# Fitting a nanobody to a PadR family regulator

The starting design is a nanobody (VHH) that sits across a loop and the adjoining helix of its target, a PadR family transcriptional regulator from Corynebacterium. All structures and binding effects here are computed, not measured, and may be mistaken.

Target sequence: MGKRPPFDDGSVPDVALAILLSLGEPRHGYSIMQYLQENTEGALTLGPASAYTTLKKLNEAGFIEEVESDSRRRLYRITESGAVVAERNVTKRRQFIAWAEQLLQEVQQ

Starting nanobody: QVQLQESGGGLVQAGGSLRLSCAASGTILSIVVTGWYRQAPGKERELVAGIARDGDTVYADSVKGRFTISRDNAKNTVYLQMNSLKPEDTAVYYCAVEVKTPTPFGFVKVYWGQGTQVTVSS

Predicted complex (target, then binder):
């Protein structure tokens, strides 16, 4: 019995999903943090410890990979499996919201 | 309210060791992400080591193999063991925690300690 890979049930938490979604193009870790802060108008602020520990887990799961770069900073790119898992996680959330909104109308009556 | 108290800094000869401690109150360290950071004069604050909720760790390349981050959940304290210290490690060292706030996008608030000076002489 080997060690369990991160995110082995196909579900990723919001921070991990946000990082995956930030990688429409390859980015350095600092650029990921800046992109998320700017793209959400500050609603998602991610500190370096959280960003790099999450990047490590995403890499271990095979959802991102390091890309060679001329700089000393590591450049990350989303993998094909990372893109699939991101899409599935967005879809799951969309489906939950649609279901929840129908029930919320009943609570509000 | 979250409070962080660093200790263990000081003056040490090159090749020596120090252990920094960060005692936390107002949060439980096993449910947050914690990091040690450092800032040398004229430089930006940089992450030195981080520890995730599950205990997974990351290190800056400049300290790998020399520094070890650890957490004692019973004492609600995070440590940084610094071995084989070099003059380049001279900086103010800060402990910080990242706490999720209850916002629609999961905003993270970062709480910082006051810092502790580490000075490594040649």
């Amino acid at each position: 019995m080997g060690k369990r890979p991160p995110f082995d049930d196909g579900s990723v938490p919001d921070v991990a999903l946000a990082i995956l979604l930030s990688l429409g193009e390859p980015r350095h870790g600092y650029s990921i943090m800046q992109y998320l802060q700017e793209n959400t108008e500050g609603a998602l602020t991610l500190g370096p410890a959280s960003a790099y520990t999450t990047l490590k887990k995403l890499n271990e799961a095979g959802f991102i990979e390091e890309v060679e770069s001329d700089s000393r900073r590591r450049l990350y790119r989303i993998t094909e499996s990372g893109a699939v898992v991101a899409e599935r996680n967005v879809t799951k959330r969309r489906q939950f919201i649609a279901w929840a909104e129908q029930l919320l109308q009943e609570v509000q009556q | 309210q979250v409070q962080l108290q660093e200790s263990g800094g000081g003056l040490v000869q090159a090749g020596g060791s120090l252990r920094l401690s960060c005692a936390a109150s107002g949060t439980i360290l096993s449910i947050v992400v914690t990091g040690w950071y450092r800032q040398a004069p004229g430089k930006e604050r940089e992450l030195v080591a981080g520890i995730a909720r599950d205990g997974d760790t990351v290190y800056a390349d400049s300290v790998k193999g020399r520094f070890t981050i650890s957490r004692d959940n019973a004492k609600n304290t995070v440590y940084l063991q610094m071995n084989s210290l070099k003059p380049e490690d001279t900086a103010v060292y800060y402990c910080a925690v990242e706490v999720k706030t209850p916002t629609p996008f999961g905003f993270v608030k970062v709480y910082w300690g006051q810092g502790t000076q580490v000075t490594v002489s040649s």

Numbering runs sequentially along each chain, without an antibody scheme. Target residues are labelled as such, and all others belong to the nanobody.

In CDR3, F105 and F107 rest on the loop at target A43 and T45. Where the helix begins, E98 hydrogen-bonds to the backbone of target G47, A49 and S50, with V33 of CDR1 and framework residues Y37 and L47 packed nearby. CDR2 follows the helix, where D54 and D56 meet its lysines, and framework D61 forms a salt bridge with target R74. Each mutant is built on the running best, initially this design, and compared with it.

## The first turn of the target helix

Mutant 1 is A52->Y + E98->L + V108->L. A52 in CDR2 lies against target T53, E98 holds the start of the helix, and V108 in CDR3 grazes target T45. The combination is predicted to impair binding severely, and no reliable complex emerges. Leucine cannot make glutamate's hydrogen bonds and tyrosine may crowd the helix, but their effects cannot be separated.

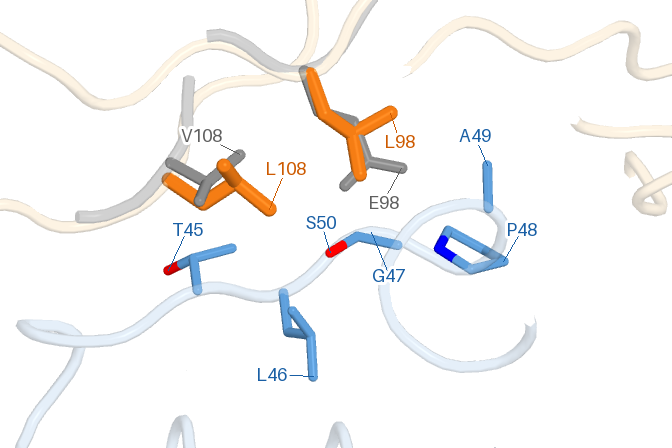
E98->L and V108->L are laid onto the earlier pose beside target T45 to S50, with old side chains gray, new ones orange and target residues blue. Dashes in these pictures mark polar contacts in a single prediction; the text goes by what most predictions agree on, which may be fewer bonds.

Mutant 2 combines G50->K + D56->E + E98->Q. G50 in CDR2 brushes target A49, D56 pairs with target K56 and K57, and E98 bonds to the helix backbone. Predicted binding is greatly impaired, with no dependable placement of the nanobody. The lysine may lack room, or the charge at position 98 may be missed.

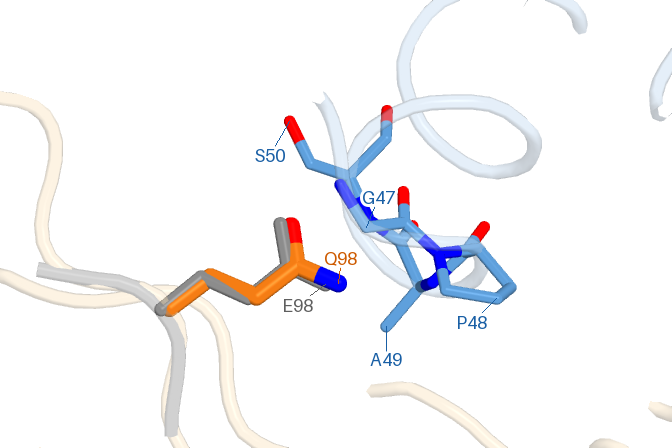
E98->Q is overlaid on the earlier pose near target G47 to S50.

Mutant 3 makes E98->G alone, removing the side chain that bonds to target G47, A49 and S50. This is predicted to impair binding drastically and leaves the complex uncertain. A helix's first turn exposes backbone NH groups and carries a partial positive charge, so the glutamate probably anchors the nanobody by capping it.

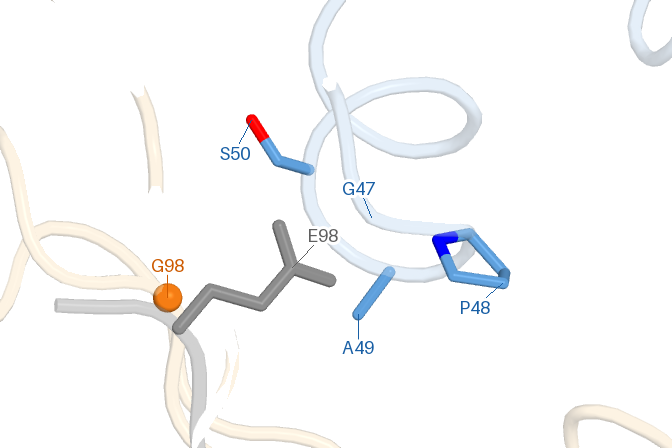
E98->G is shown beside target G47 to S50.

## The target loop and the helix lysines

Mutant 4 is D54->Y + F107->S + V108->H. D54 forms a salt bridge with target K57, while F107 and, more lightly, V108 touch target T45. Binding is predicted to stay about the same. S107 hydrogen-bonds to the backbone of target A43, L44 and T45, and H108 pairs backbones with target T45. However, Y54 finds no stable partner and D56 loses target K56. Gains on the loop may offset losses on the helix, and the starting design stays.

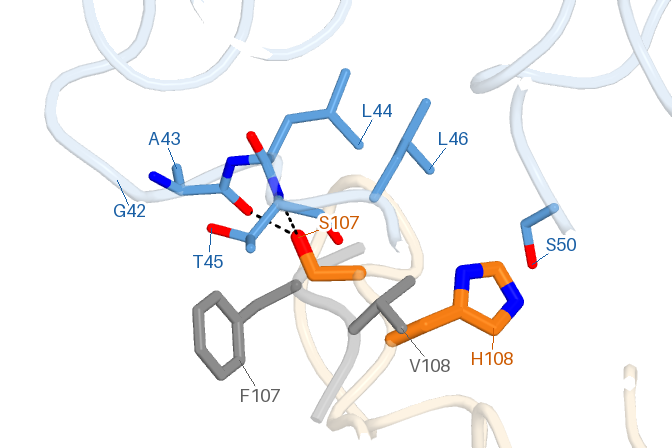
F107->S and V108->H appear along target G42 to L46.

In mutant 5, T34->R + F105->W, the CDR1 threonine being replaced skims target A49, and the phenylalanine rests on target A43. The pair is predicted to impair binding. W105 keeps the same partner and R34 makes no lasting contact, so the contacts offer little explanation.

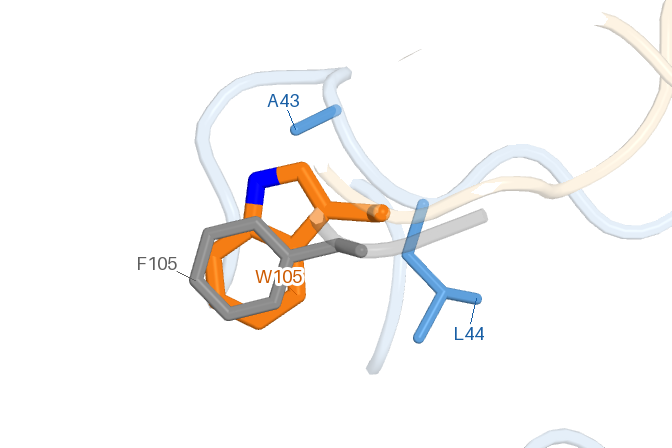
F105->W is shown with target A43 and L44.

Mutant 6 carries D56->N + F107->Q. D56 pairs with target K56 and K57 but also sits near the negative target E60, while F107 leans on target T45. These substitutions are predicted to improve binding and become part of the running best. N56 hydrogen-bonds to target K56 and the backbone of target T53. Q107 bonds to the backbone of target G42 and lies against target A43. Relief of repulsion and the new backbone bonds could both contribute.

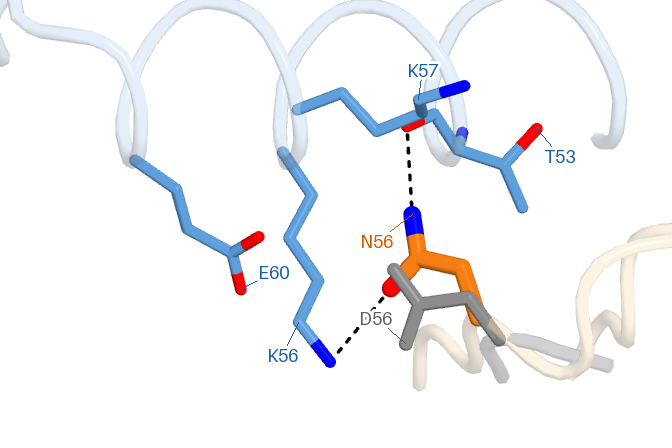
D56->N appears among target T53, K56, K57 and E60.

## CDR1 against the helix

Mutant 7, V33->A, shortens a side chain pressed against target A49 and S50. Predicted binding improves, and alanine is carried forward. It keeps both partners, while E98 gains contact with target A49 and gives up its bond to target G47. L47 and N56 also shed some packing. The smaller residue may let the helix settle more comfortably.

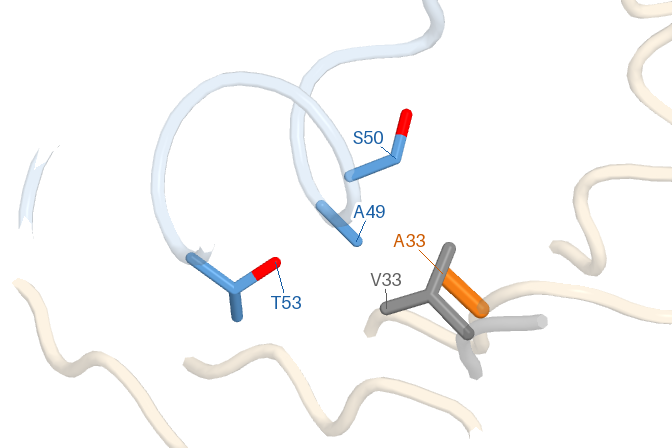
V33->A faces target A49, S50 and T53.

Mutant 8 is G35->D, at a CDR1 glycine just within reach of target A49. It is predicted to impair binding heavily, and no trustworthy arrangement results. There is probably too little room for a charged side chain, which might also repel E98.

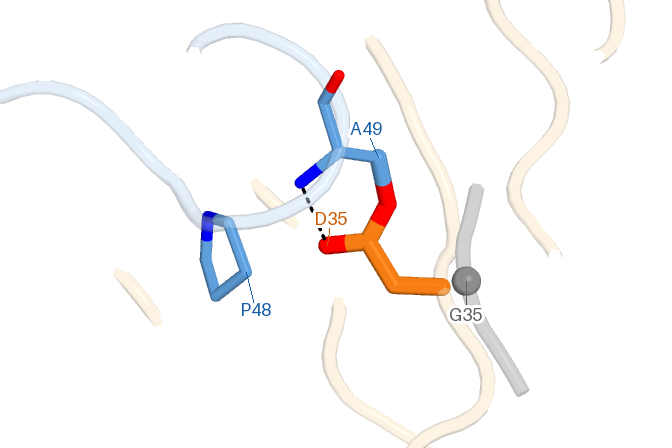
G35->D is shown near target P48 and A49.

## Along the helix and its flanks

Mutant 9 is N56->D + K100->Q + Q107->W. N56 bonds to target T53 and K56, K100 in CDR3 has no regular partner, and Q107 bonds to target G42. Together they are predicted to impair binding. D56 regains a salt bridge to target K56 but again lies near target E60. W107 covers target G42, A43 and T45 without glutamine's hydrogen bond, and V108 loses its backbone bond to target T45. Added packing apparently fails to repay the lost bonds and renewed repulsion.

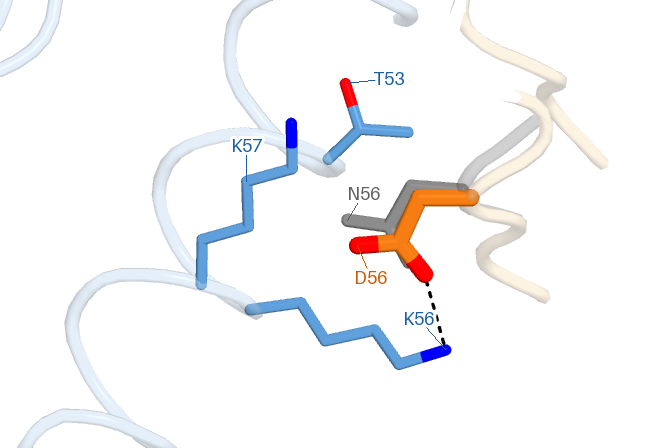
N56->D sits beside target T53, K56 and K57.

Mutant 10 makes T34->Q + E98->D. T34 grazes target A49, and E98 at this stage bonds to the backbone of target A49 and S50, plus that serine's hydroxyl. The prediction is impaired binding. Q34 remains marginal, and D98 reaches only target S50, although Y37, L47 and N56 gain contacts. Aspartate seems too short to cap the helix fully, though Q34 may share the blame.

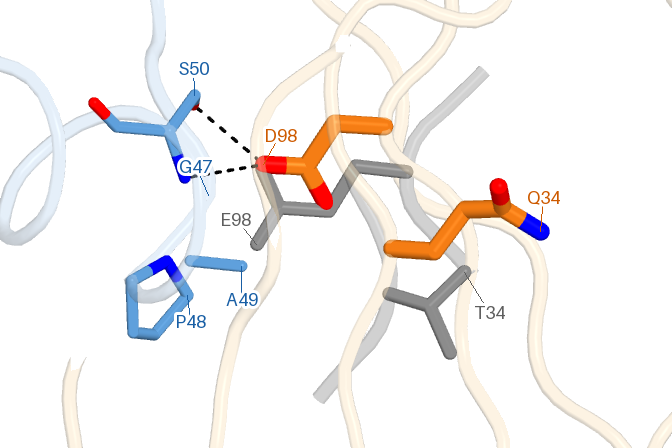
E98->D and T34->Q are shown with target G47 to S50.

Mutant 11 joins N56->Y + T57->K + F105->S. N56 bonds to target T53 and K56, T57 in CDR2 uses its backbone to bond to target K56, and F105 touches target A43. Predicted binding is essentially unchanged, so none is kept. Y56 spreads over target P6, T53, K56 and K57 and hydrogen-bonds to target E60. The new lysine preserves the backbone bond, and S105 bonds to the backbone of target A43. Position 56 appears to have room for a large neutral residue.

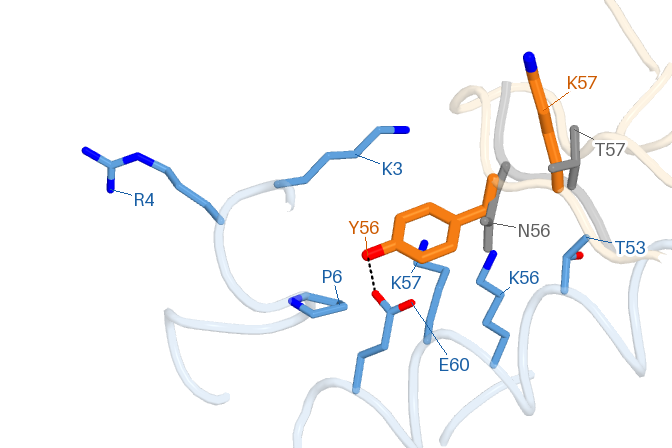
N56->Y and T57->K appear near target P6, T53, K56, K57 and E60.

Mutant 12, T34->V + N56->D + Q107->W, replaces a light contact with target A49 and the amides bonded to target T53, K56 and G42. It is predicted to impair binding. V34 stays peripheral, D56 faces both target K56 and E60, and W107 touches only target T45. Mutant 9 shares the last two substitutions, suggesting that at least one is costly.

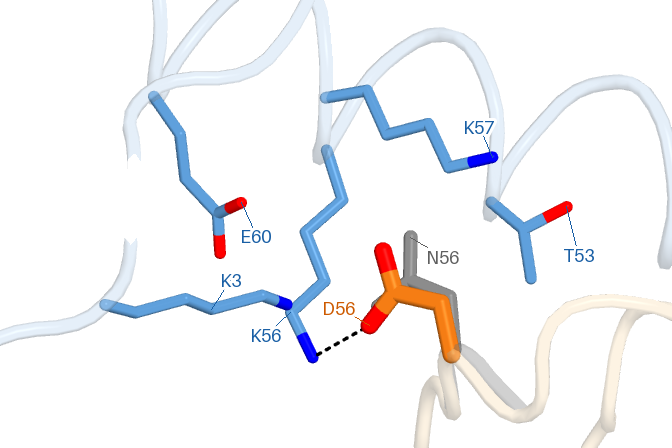
N56->D is drawn with target K3, T53, K56, K57 and E60.

Mutant 13 applies A33->Q to the alanine lying against target A49 and S50. A large impairment of binding is predicted, with no well-defined complex. Since alanine also outperforms valine, the likely explanation is a tight space that favors a small side chain.

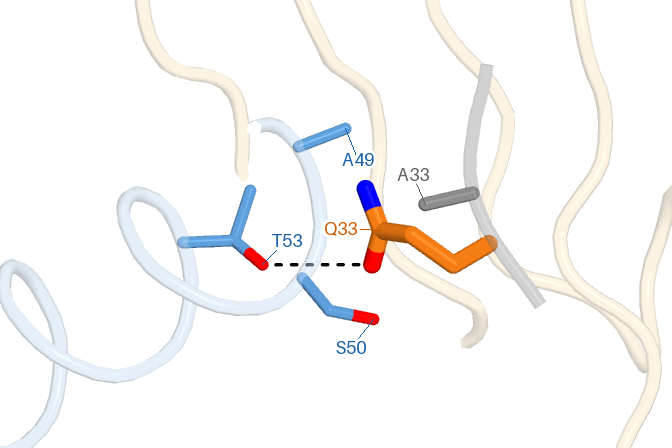
A33->Q is shown opposite target A49, S50 and T53.

Mutant 14 is D54->I + T57->S, at the salt bridge to target K57 and the backbone bond to target K56. Modelled binding is impaired. S57 keeps its bond, but I54 offers target K57 only nonpolar contact, and N56 loses its bond to target K56. Weaker polar pairing with the lysines is a plausible cause, and one that the loop bonds may have masked in mutant 4.

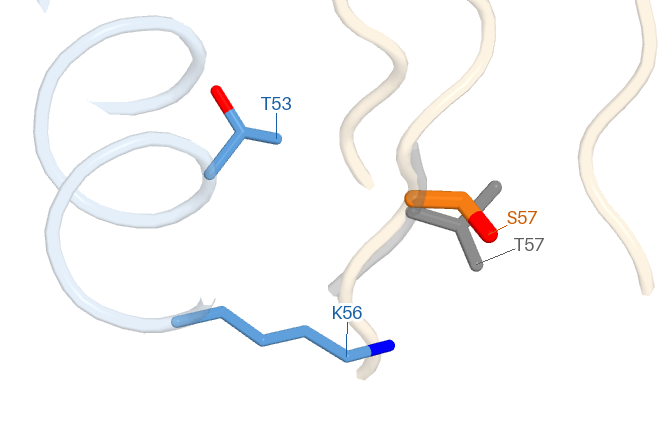
T57->S lies next to target T53 and K56.

## CDR3 along the target loop

Mutant 15 is V108->I. Here the valine rests on target T45 and hydrogen-bonds to it through the backbone. No real change in binding is predicted, and the running best stands. Isoleucine keeps these contacts and also reaches target L46, which alone seems insufficient.

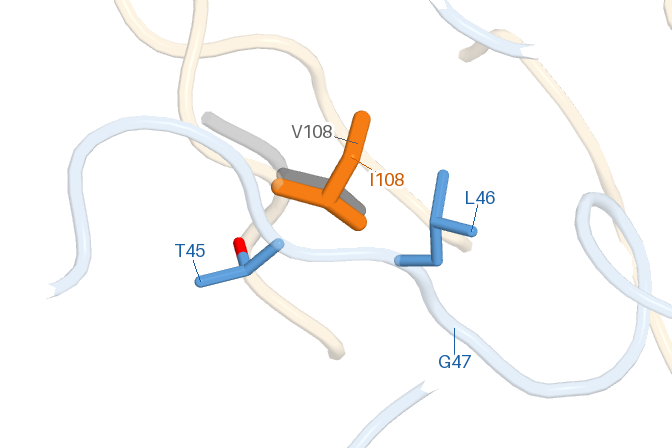
V108->I is shown along target T45, L46 and G47.

Mutant 16 combines F105->L + V108->I + V110->I, all in CDR3. F105 touches target A43, V108 holds target T45, and V110 has no consistent contact. The trio is predicted to improve binding and is kept. L105 reaches target A43 and L44, I108 adds target L46, and I110 skims target G47 and P48. G106 gains a backbone pairing with target T45, while L47 loses target Y52. Because V108->I alone is neutral, the gain probably needs at least one of the other substitutions, perhaps by fitting CDR3 more closely to the loop.

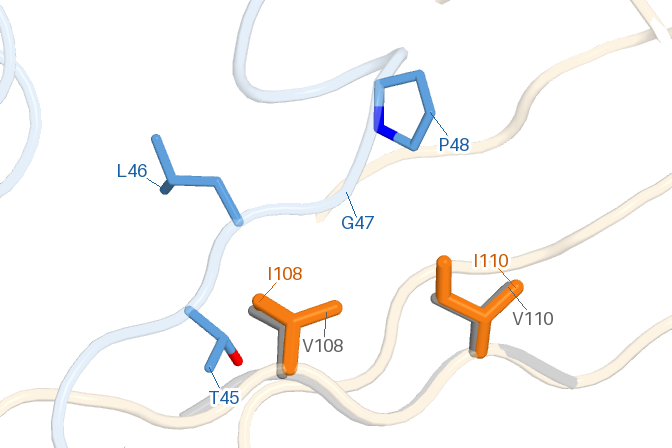
V108->I and V110->I appear beside target T45 to P48.

## The whole interface

Mutant 16 is the overall best. It carries V33->A + D56->N + F105->L + F107->Q + V108->I + V110->I, which together are predicted to improve binding greatly over the start.

Final nanobody: QVQLQESGGGLVQAGGSLRLSCAASGTILSIVATGWYRQAPGKERELVAGIARDGNTVYADSVKGRFTISRDNAKNTVYLQMNSLKPEDTAVYYCAVEVKTPTPLGQIKIYWGQGTQVTVSS

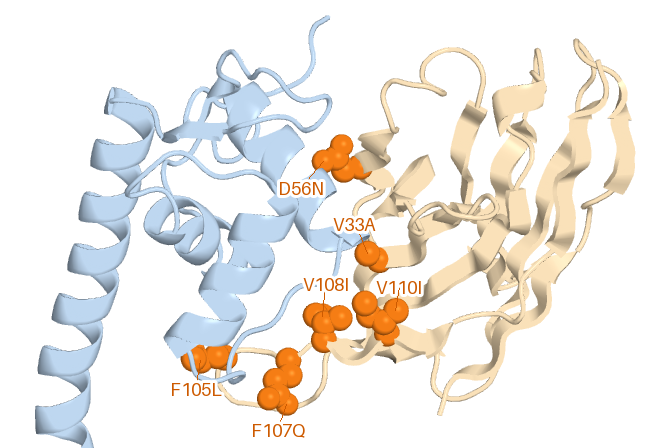
The final complex shows the target in pale blue and the nanobody in pale orange, with side chains that differ from the start as orange spheres.

At the start of the target helix, the predictions favor glutamate at position 98 to meet the exposed backbone, with little bulk nearby: alanine at 33 and glycine at 35. Y37, L47, A52 and V58 supply the packing along the helix, though none is varied alone.

Farther along, they favor keeping D54 opposite target K57 and placing a neutral hydrogen-bonding residue at 56, where the target presents both charges. On the target loop, they favor glutamine at 107 to bond to the backbone, flanked by aliphatic side chains at 105, 108 and 110. These preferences rest on combined substitutions and are less certain.

The clearest things to avoid are removing E98 and crowding positions 33 or 35. The predictions also disfavor aspartate at 56 together with tryptophan at 107.